# Minibinder variants against the ascorbate-specific PTS system EIIA component

Target, the ascorbate-specific PTS system EIIA component from Eubacteriales: MNNIYCKTNLSADSWQDSIRKAALPLIQNNYIEKRYIDSMICSVLEYGPYIVIDKGIALAHARPNDGVLKTGIALATFTPAVKFGSENDPVKIMIVLAAAGDNEHVELLAFIADLLGDENSIKEILSATDDEQLNSKVRGICYE

Starting minibinder, 76 residues: MKTIDEMAELAVELMKISKPSVIEALDKFAMEEWGLDEARASRIAAQVIMKAVNSEDKEKTIREKLEKYKEWLEKQ

Predicted complex (target, then binder):
């Protein structure tokens, strides 16, 4: 999986800001339009903090029709961790998933489940001190 | 119409084939049986797989996770 953008130790003023900041590499590289970010935020407002899928981990996504141009992932760690109002708070790792179609959606979710399904992988991700190190750790997990 | 027990049994069998197939089935289950939108259904699928992939008893883990989420939905 070569379409992964990593950002380490971001800070956020709010949970909305954390989604915007985590998604920024996908905007900058033309994977998503700005309205995709709006859709992810609106979904949290409408349905609650459903995106916090496990202790400290959020998976933000919306529908392909909401502004996905290319399939890709942004992974960000946050220091300090971000509060969403979930029992799994606070969020340290956020993944923004952009899938251009339903088939890609399922494949990306499977990829994310493998990436984050192992506690050692989570520890490796959280241990990163800069974007390059984070990228190397994520690649090491994904290509094994 | 599929029950949680039936979905958990199916998920274990699908996990032997591929994780994408389990995710697709879990997405469909949550949307069809619980009336969830795709975004919330995808959350369930991701949560279930993350907990089940390295568990000692995958069927039990899947069933318990689905039951817990159903209870949460009923309180909304």
């Amino acid at each position: 999986m070569n379409n992964i953008y990593c950002k380490t130790n971001l800070s956020a003023d709010s949970w909305q800001d954390s989604i915007r900041k985590a998604a920024l590499p996908l905007i900058q590289n033309n994977y998503i339009e700005k309205r995709y970010i709006d859709s992810m935020i609106c979904s949290v407002l409408e349905y609650g903090p459903y995106i916090v899928i496990d202790k400290g981990i959020a998976l933000a996504h919306a529908r392909p029709n909401d502004g996905v141009l290319k399939t890709g992932i942004a992974l960000a760690t946050f220091t300090p961790a971000v509060k969403f109002g979930s029992e799994n708070d606070p969020v340290k790792i956020m993944i923004v998933l952009a899938a251009a179609g339903d088939n890609e959606h399922v494949e990306l979710l499977a990829f994310i489940a493998d990436l984050l399904g192992d506690e050692n992988s989570i520890k490796e991700i959280l241990s990163a001190t800069d974007d390059e190190q984070l990228n190397s750790k994520v690649r090491g997990i994904c290509y094994e | 119409m599929k029950t949680i027990d039936e979905m958990a049994e199916l998920a274990v069998e699908l996990m032997k084939i591929s994780k994408p197939s389990v995710i697709e089935a879990l997405d469909k289950f949550a949307m069809e049986e619980w009336g969830l939108d795709e975004a919330r259904a995808s959350r369930i699928a991701a949560q279930v797989i993350m907990k089940a992939v390295n568990s000692e008893d995958k069927e039990k883990t899947i069933r318990e996770k689905l039951e817990k989420y159903k209870e949460w939905l009923e309180k909304q």

On the target, a helical stretch presents Val106, Leu109, Ala110 and Ala113, alongside loops bearing Tyr50, Ile53, Asp54, His61 and Arg63. The binder meets this site mainly through helices 2 and 3. All structures and binding effects here are computed predictions, not measurements.

## Glu38His and Trp72Tyr

The binder's Glu38, on helix 3, lies near the like charge of target Asp102, while Trp72, on helix 4, grazes target Tyr47. Once both mutations are in the sequence, predicted affinity is about the same. His38 trades the charge conflict for contact with target Arg63 and His105, and Tyr72 remains peripheral. The contacts do not explain the lack of gain, and the starting design stays.

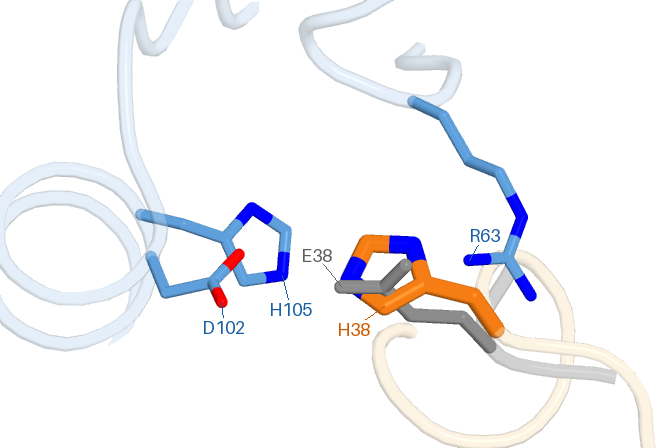
Glu38His beside target Arg63, Asp102 and His105, with the old side chain gray, the new one orange and target residues blue. The close-ups each come from a single predicted structure, whose polar contacts are dashed; the text follows the consensus of the predictions, so the two can differ.

## Arg43Ala

Next comes Arg43Ala on helix 3, where the arginine rests against target Tyr50, Ile51 and Ile53. It greatly helps predicted binding and is carried forward. Ala43 touches only Tyr50, and binder Pro20 gains contact with target Val106. A long, charged side chain probably suits this hydrophobic patch poorly, however much of it the arginine reaches.

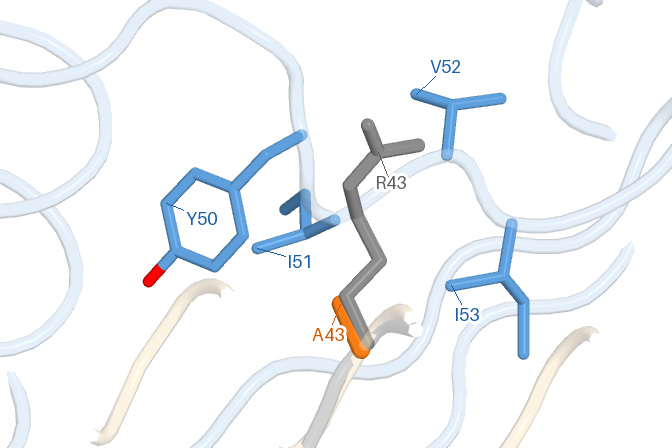
Arg43Ala with target Tyr50, Ile51, Val52 and Ile53.

## Ile23Leu

Ile23, on binder helix 2, sits against target Val106, Leu109 and Ala110. One would expect the Ile23Leu variant to bind far more weakly than the best design so far. Leu23 misses Ala110, and binder Pro20 loses target Val106 and Glu107. The two side chains are equal in size, so the branch point likely determines the fit. Ile23 stays.

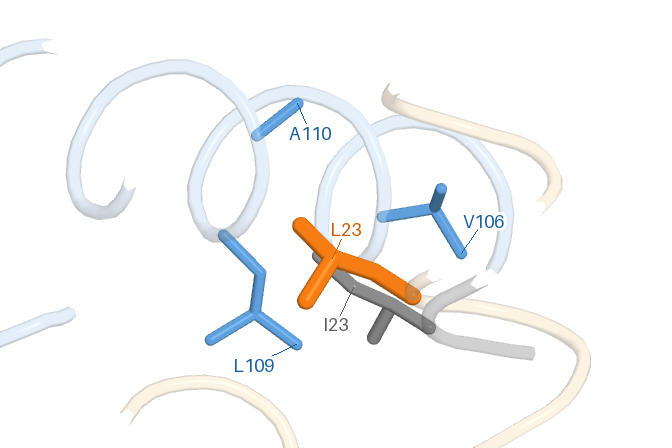
Ile23Leu with target Val106, Leu109 and Ala110.

## Ala43Val

Ala43Val enlarges a binder side chain that touches target Tyr50. The predicted binding call is essentially unchanged, so alanine remains. Val43 also reaches target Ile53, but binder Ser42 loses its hydrogen bond to target His105, among other shifts. The position appears to accept either small hydrophobic residue.

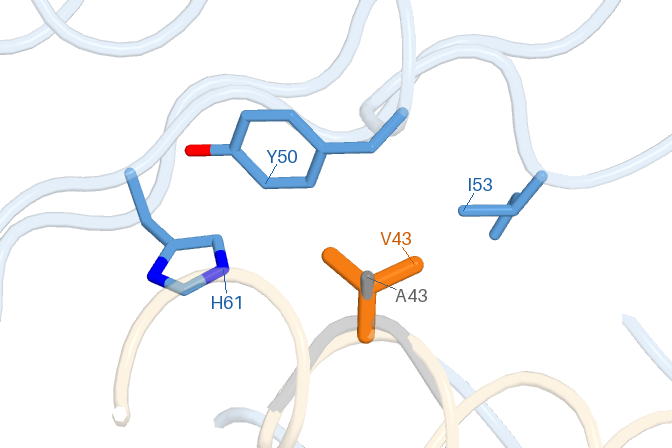
Ala43Val with target Tyr50, Ile53 and His61.

## Pro20Trp and Glu24Phe

On binder helix 2, Pro20 contacts target Val106, Glu107 and Ala110, while Glu24 only brushes Val106. Adding these mutations should make binding much weaker, and they are dropped. The variant cannot be placed reliably on the target. Large rings may crowd the target helix, but neither mutation is tested alone.

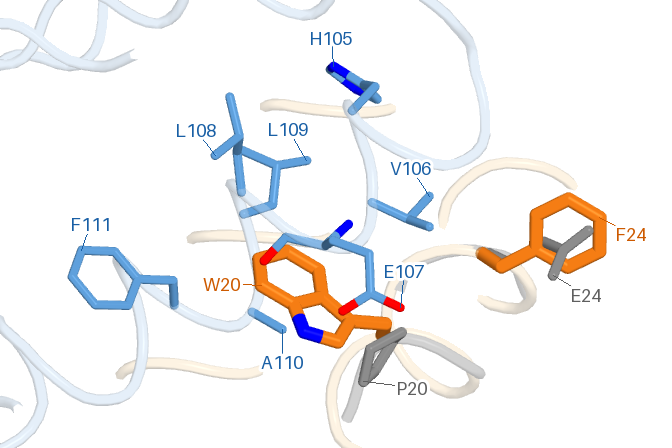
Pro20Trp and Glu24Phe laid onto the earlier design's pose, near target Val106, Glu107 and Ala110.

## Glu24Leu

Glu24Leu removes a binder charge at the fringe of target Val106. Set against the best design so far, the variant is about equal in predicted binding and is not kept. Leu24 also just skims Val106, which suggests that it buries too little surface to benefit.

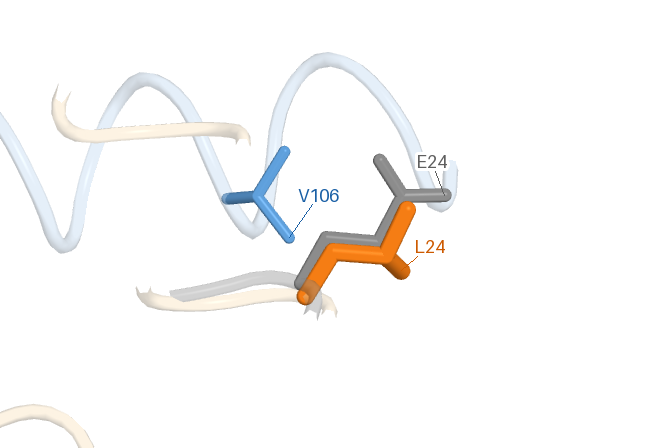
Glu24Leu beside target Val106.

## Ala39Asn

Ala39, on binder helix 3, leans on target Tyr50. Once Ala39Asn is in the sequence, predicted affinity is higher, making this the best design so far. Asn39 keeps Tyr50, hydrogen-bonds to target Ser43, and meets target His61 through packing and a backbone hydrogen bond. Target Arg63 gains a salt bridge with binder Glu38 and a hydrogen bond with binder Ser42. The small amide plausibly helps organize this polar corner.

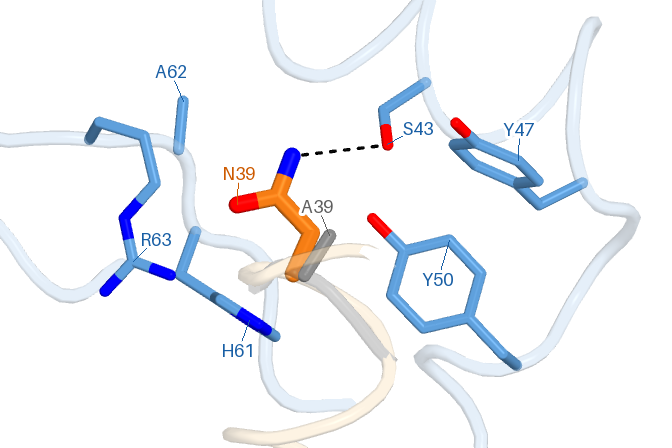
Ala39Asn with target Ser43, Tyr50, His61 and Arg63.

## Glu38Tyr

The binder's Glu38 now holds target Arg63 through packing, a salt bridge and a backbone hydrogen bond. Consider Glu38Tyr: it makes little difference to predicted binding and is set aside. Tyr38 lies against target Arg63, Pro64 and His105, while binder Ser42 loses its bond to Arg63. Ring packing may roughly repay the lost polar interactions.

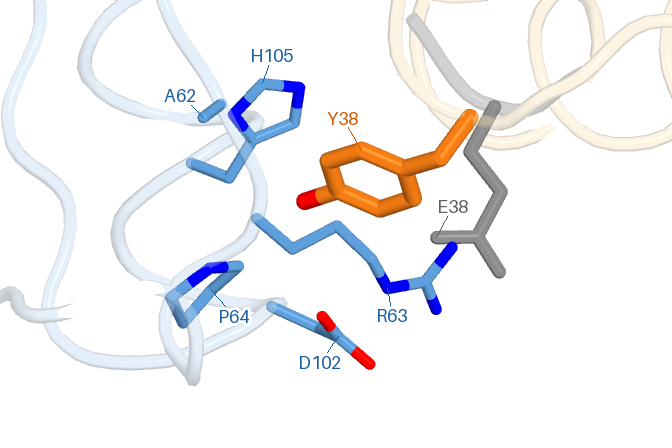
Glu38Tyr with target Arg63, Pro64 and His105.

## Pro20Ile and Ile49Leu

The binder's Pro20 now touches target Ala110, and Ile49, on helix 3, touches target Ala113. One would expect this variant to bind more tightly than the best design so far, and both mutations are carried forward. Ile20 contacts target Val106 and Glu107, while Leu49 spans Ala110 and Ala113. Fuller coverage of the target helix is a likely reason, though the credit cannot be divided.

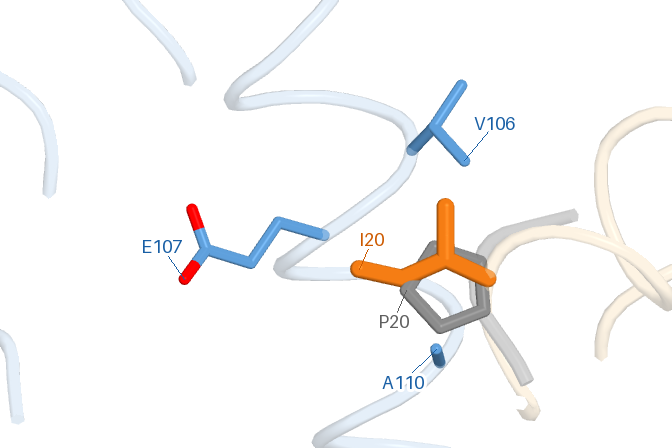
Pro20Ile with target Val106, Glu107 and Ala110.

## Ala46Phe

Ala46, on binder helix 3, makes only glancing contact with target Leu59, Leu109 and Ala113. For Ala46Phe, the computed call is weaker binding, so alanine stays. Phe46 presses against those residues plus target Ile53 and Ile112, while binder Ser42 loses Leu109. Despite the hydrophobic surroundings, the ring may be too large to fit without displacing its neighbors.

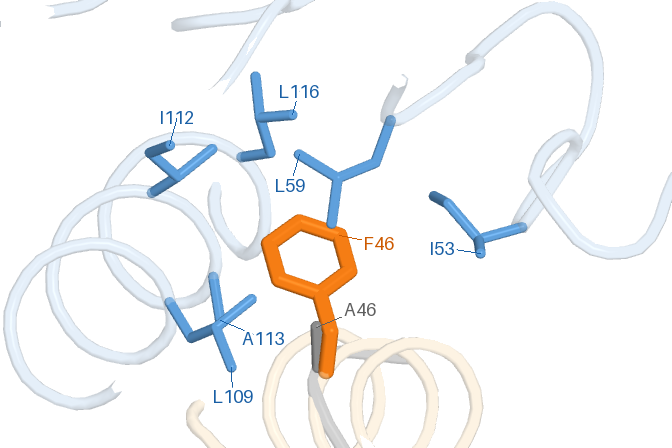
Ala46Phe among target Ile53, Leu59, Leu109, Ile112 and Ala113.

## Ser42Gln, Met50Tyr and Asn54Thr

On binder helix 3, Ser42 hydrogen-bonds to target Arg63 and His105 and touches Leu109, while Met50 contacts target Asp54, Ala113 and Leu116. The binder's loop residue Asn54 bonds to the backbone of target Gly117. Adding all three mutations should make binding far weaker, and none is kept.

Gln42 loses the bond to Arg63, and Thr54 touches Gly117 without bonding to it. Tyr50 gains a hydrogen bond to Asp54, but binder Leu49 leaves target Ala110. Lost bonds and added bulk could both contribute.

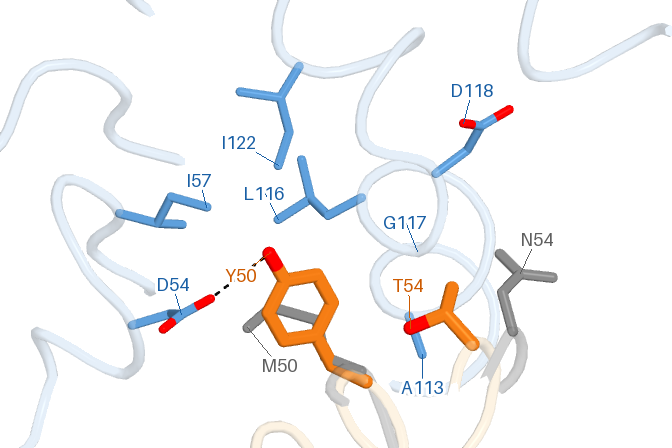
Met50Tyr and Asn54Thr with target Asp54, Ala113, Leu116 and Gly117.

## Ile20Glu

Ile20Glu puts a charge where the binder meets target Val106 and Glu107. Set against the best design so far, its modelled binding is indistinguishable, and Ile20 stays. Glu20 keeps both contacts and adds target Ala110, so this position apparently need not be hydrophobic.

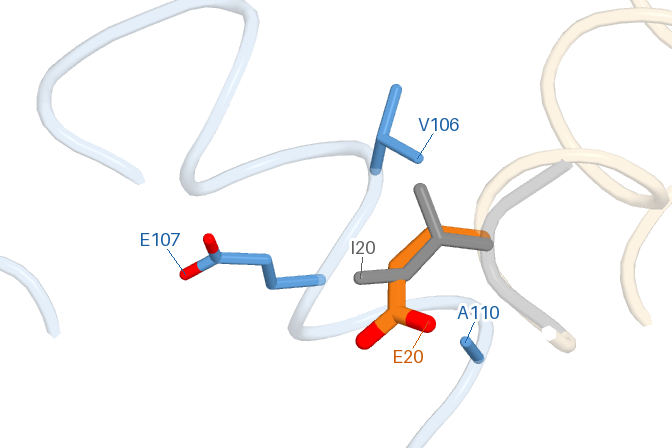
Ile20Glu with target Val106, Glu107 and Ala110.

## Met50Phe

The binder's Met50 lies across target Asp54, Ala113 and Leu116. Once Met50Phe is in the sequence, predicted affinity is much lower, so methionine is retained. Phe50 leaves Asp54 and picks up target Ile53 and Ile112. Among other shifts, binder Ser42 loses target Arg63 and Leu109. A rigid ring probably cannot follow this surface as flexible methionine does, which would also fit the Met50Tyr-containing variant.

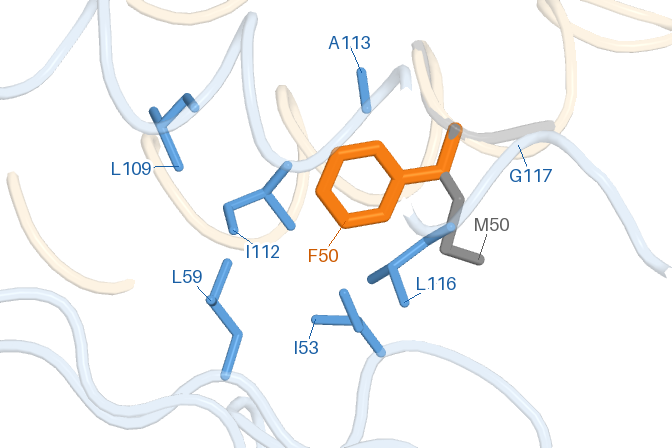
Met50Phe with target Ile53, Ile112, Ala113 and Leu116.

## Asn39Ala

Next is Asn39Ala, reverting the binder residue that engages target Ser43, Tyr50 and His61. It hurts predicted binding, and Asn39 stays. Ala39 retains Tyr50 and the backbone bond to His61, but the Ser43 bond disappears, as do the side-chain links from binder Glu38 and Ser42 to target Arg63. This supports a role for the amide in that network.

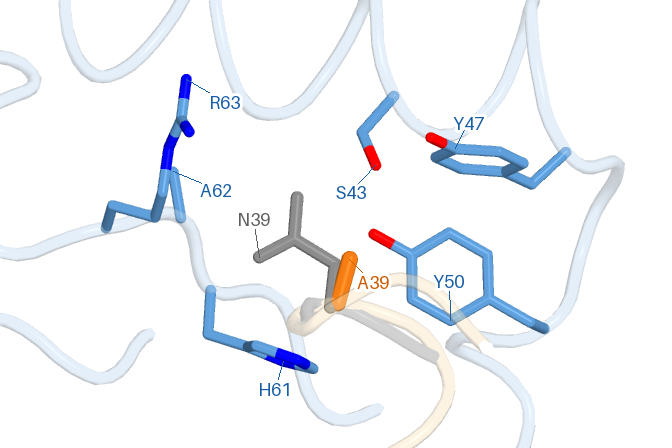
Asn39Ala with target Ser43, Tyr50, His61 and Arg63.

## Lys19Asn, Glu24Ile and Lys51Tyr

The binder's Lys19 (helix 2) and Lys51 (helix 3) form salt bridges with target Asp114 and Asp54, respectively, and Glu24 now rests on target Val106. Adding these mutations should weaken binding greatly, so they are discarded. No dependable bound arrangement emerges. Removing the partners of both aspartates is a plausible cause, although individual effects are unresolved.

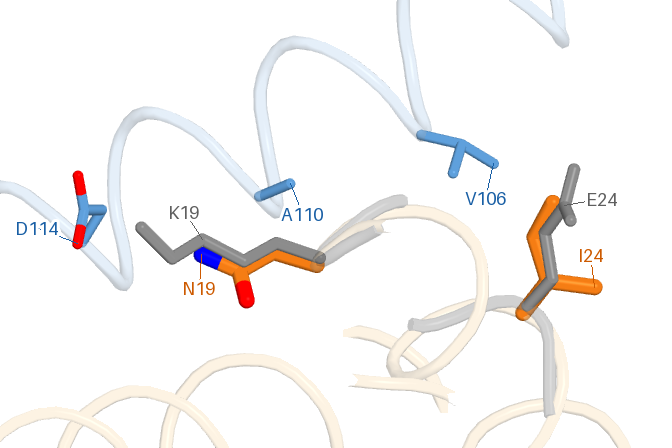
Lys19Asn and Glu24Ile laid onto the earlier design's pose, near target Val106, Ala110 and Asp114.

## Ile20Pro, Asp27Ile and Gln47Met

On binder helix 2, Ile20 contacts target Val106 and Glu107, while Asp27 has no consistent target partner. Gln47, on helix 3, touches target Ile53. Set against the best design so far, this variant has superior predicted binding, and all three mutations are kept.

Pro20 meets target Glu107 and Ala110, Ile27 grazes target Leu109, and Met47 stays on Ile53. Binder Ser42 loses its bond to target Arg63, and binder Glu38 again approaches target Asp102. The contacts do not clearly explain the gain, though nonpolar residues at 27 and 47 may better suit their hydrophobic neighbors.

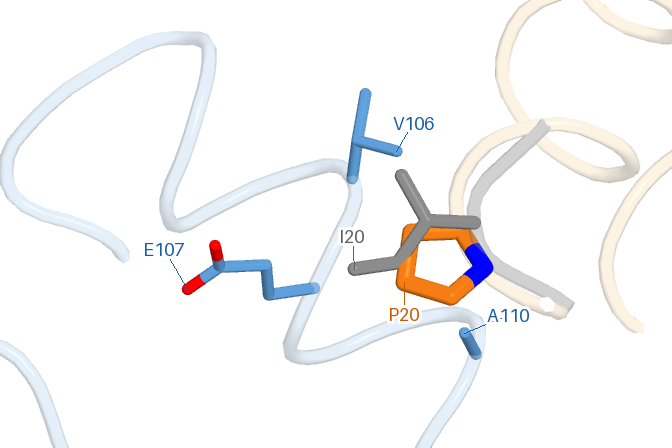
Ile20Pro with target Val106, Glu107 and Ala110.

## The final design

The overall best design is: MKTIDEMAELAVELMKISKPSVIEALIKFAMEEWGLDENRASAIAAMVLMKAVNSEDKEKTIREKLEKYKEWLEKQ

It carries Asp27Ile, Ala39Asn, Arg43Ala, Gln47Met and Ile49Leu. It is predicted to bind far better than the start, with a confidently modelled interface.

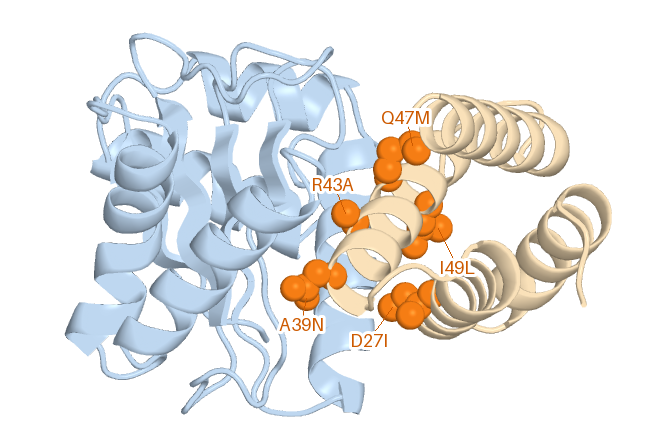
The final complex, with the target pale blue, the binder pale orange and side chains that differ from the start as orange spheres.

## What this target wants from a binder

The predictions favor closely fitted, mostly aliphatic side chains at the center. Binder position 23 prefers isoleucine to leucine against the target helix, and position 50 prefers methionine to phenylalanine. Position 43, facing target Tyr50, does better with alanine or valine than with arginine, and position 46 does better with alanine than with phenylalanine. Binder Ile27, Met47 and Leu49 fit this picture, but are supported only in combination with other mutations.

Around that center, the predictions favor matched polar partners, most clearly binder Asn39 facing target Ser43. The best design also keeps binder Lys19 and Lys51 opposite target Asp114 and Asp54, and binder Ser42 and Asn54 bonded to target His105 and Gly117, although none of these four is changed alone. Binder positions 20, 24 and 38 tolerate some variety.

The changes to avoid are aromatic bulk at binder positions 46 or 50, paired large rings at 20 and 24, and a long, charged residue at 43. On this surface, touching more target residues does not by itself improve predicted binding.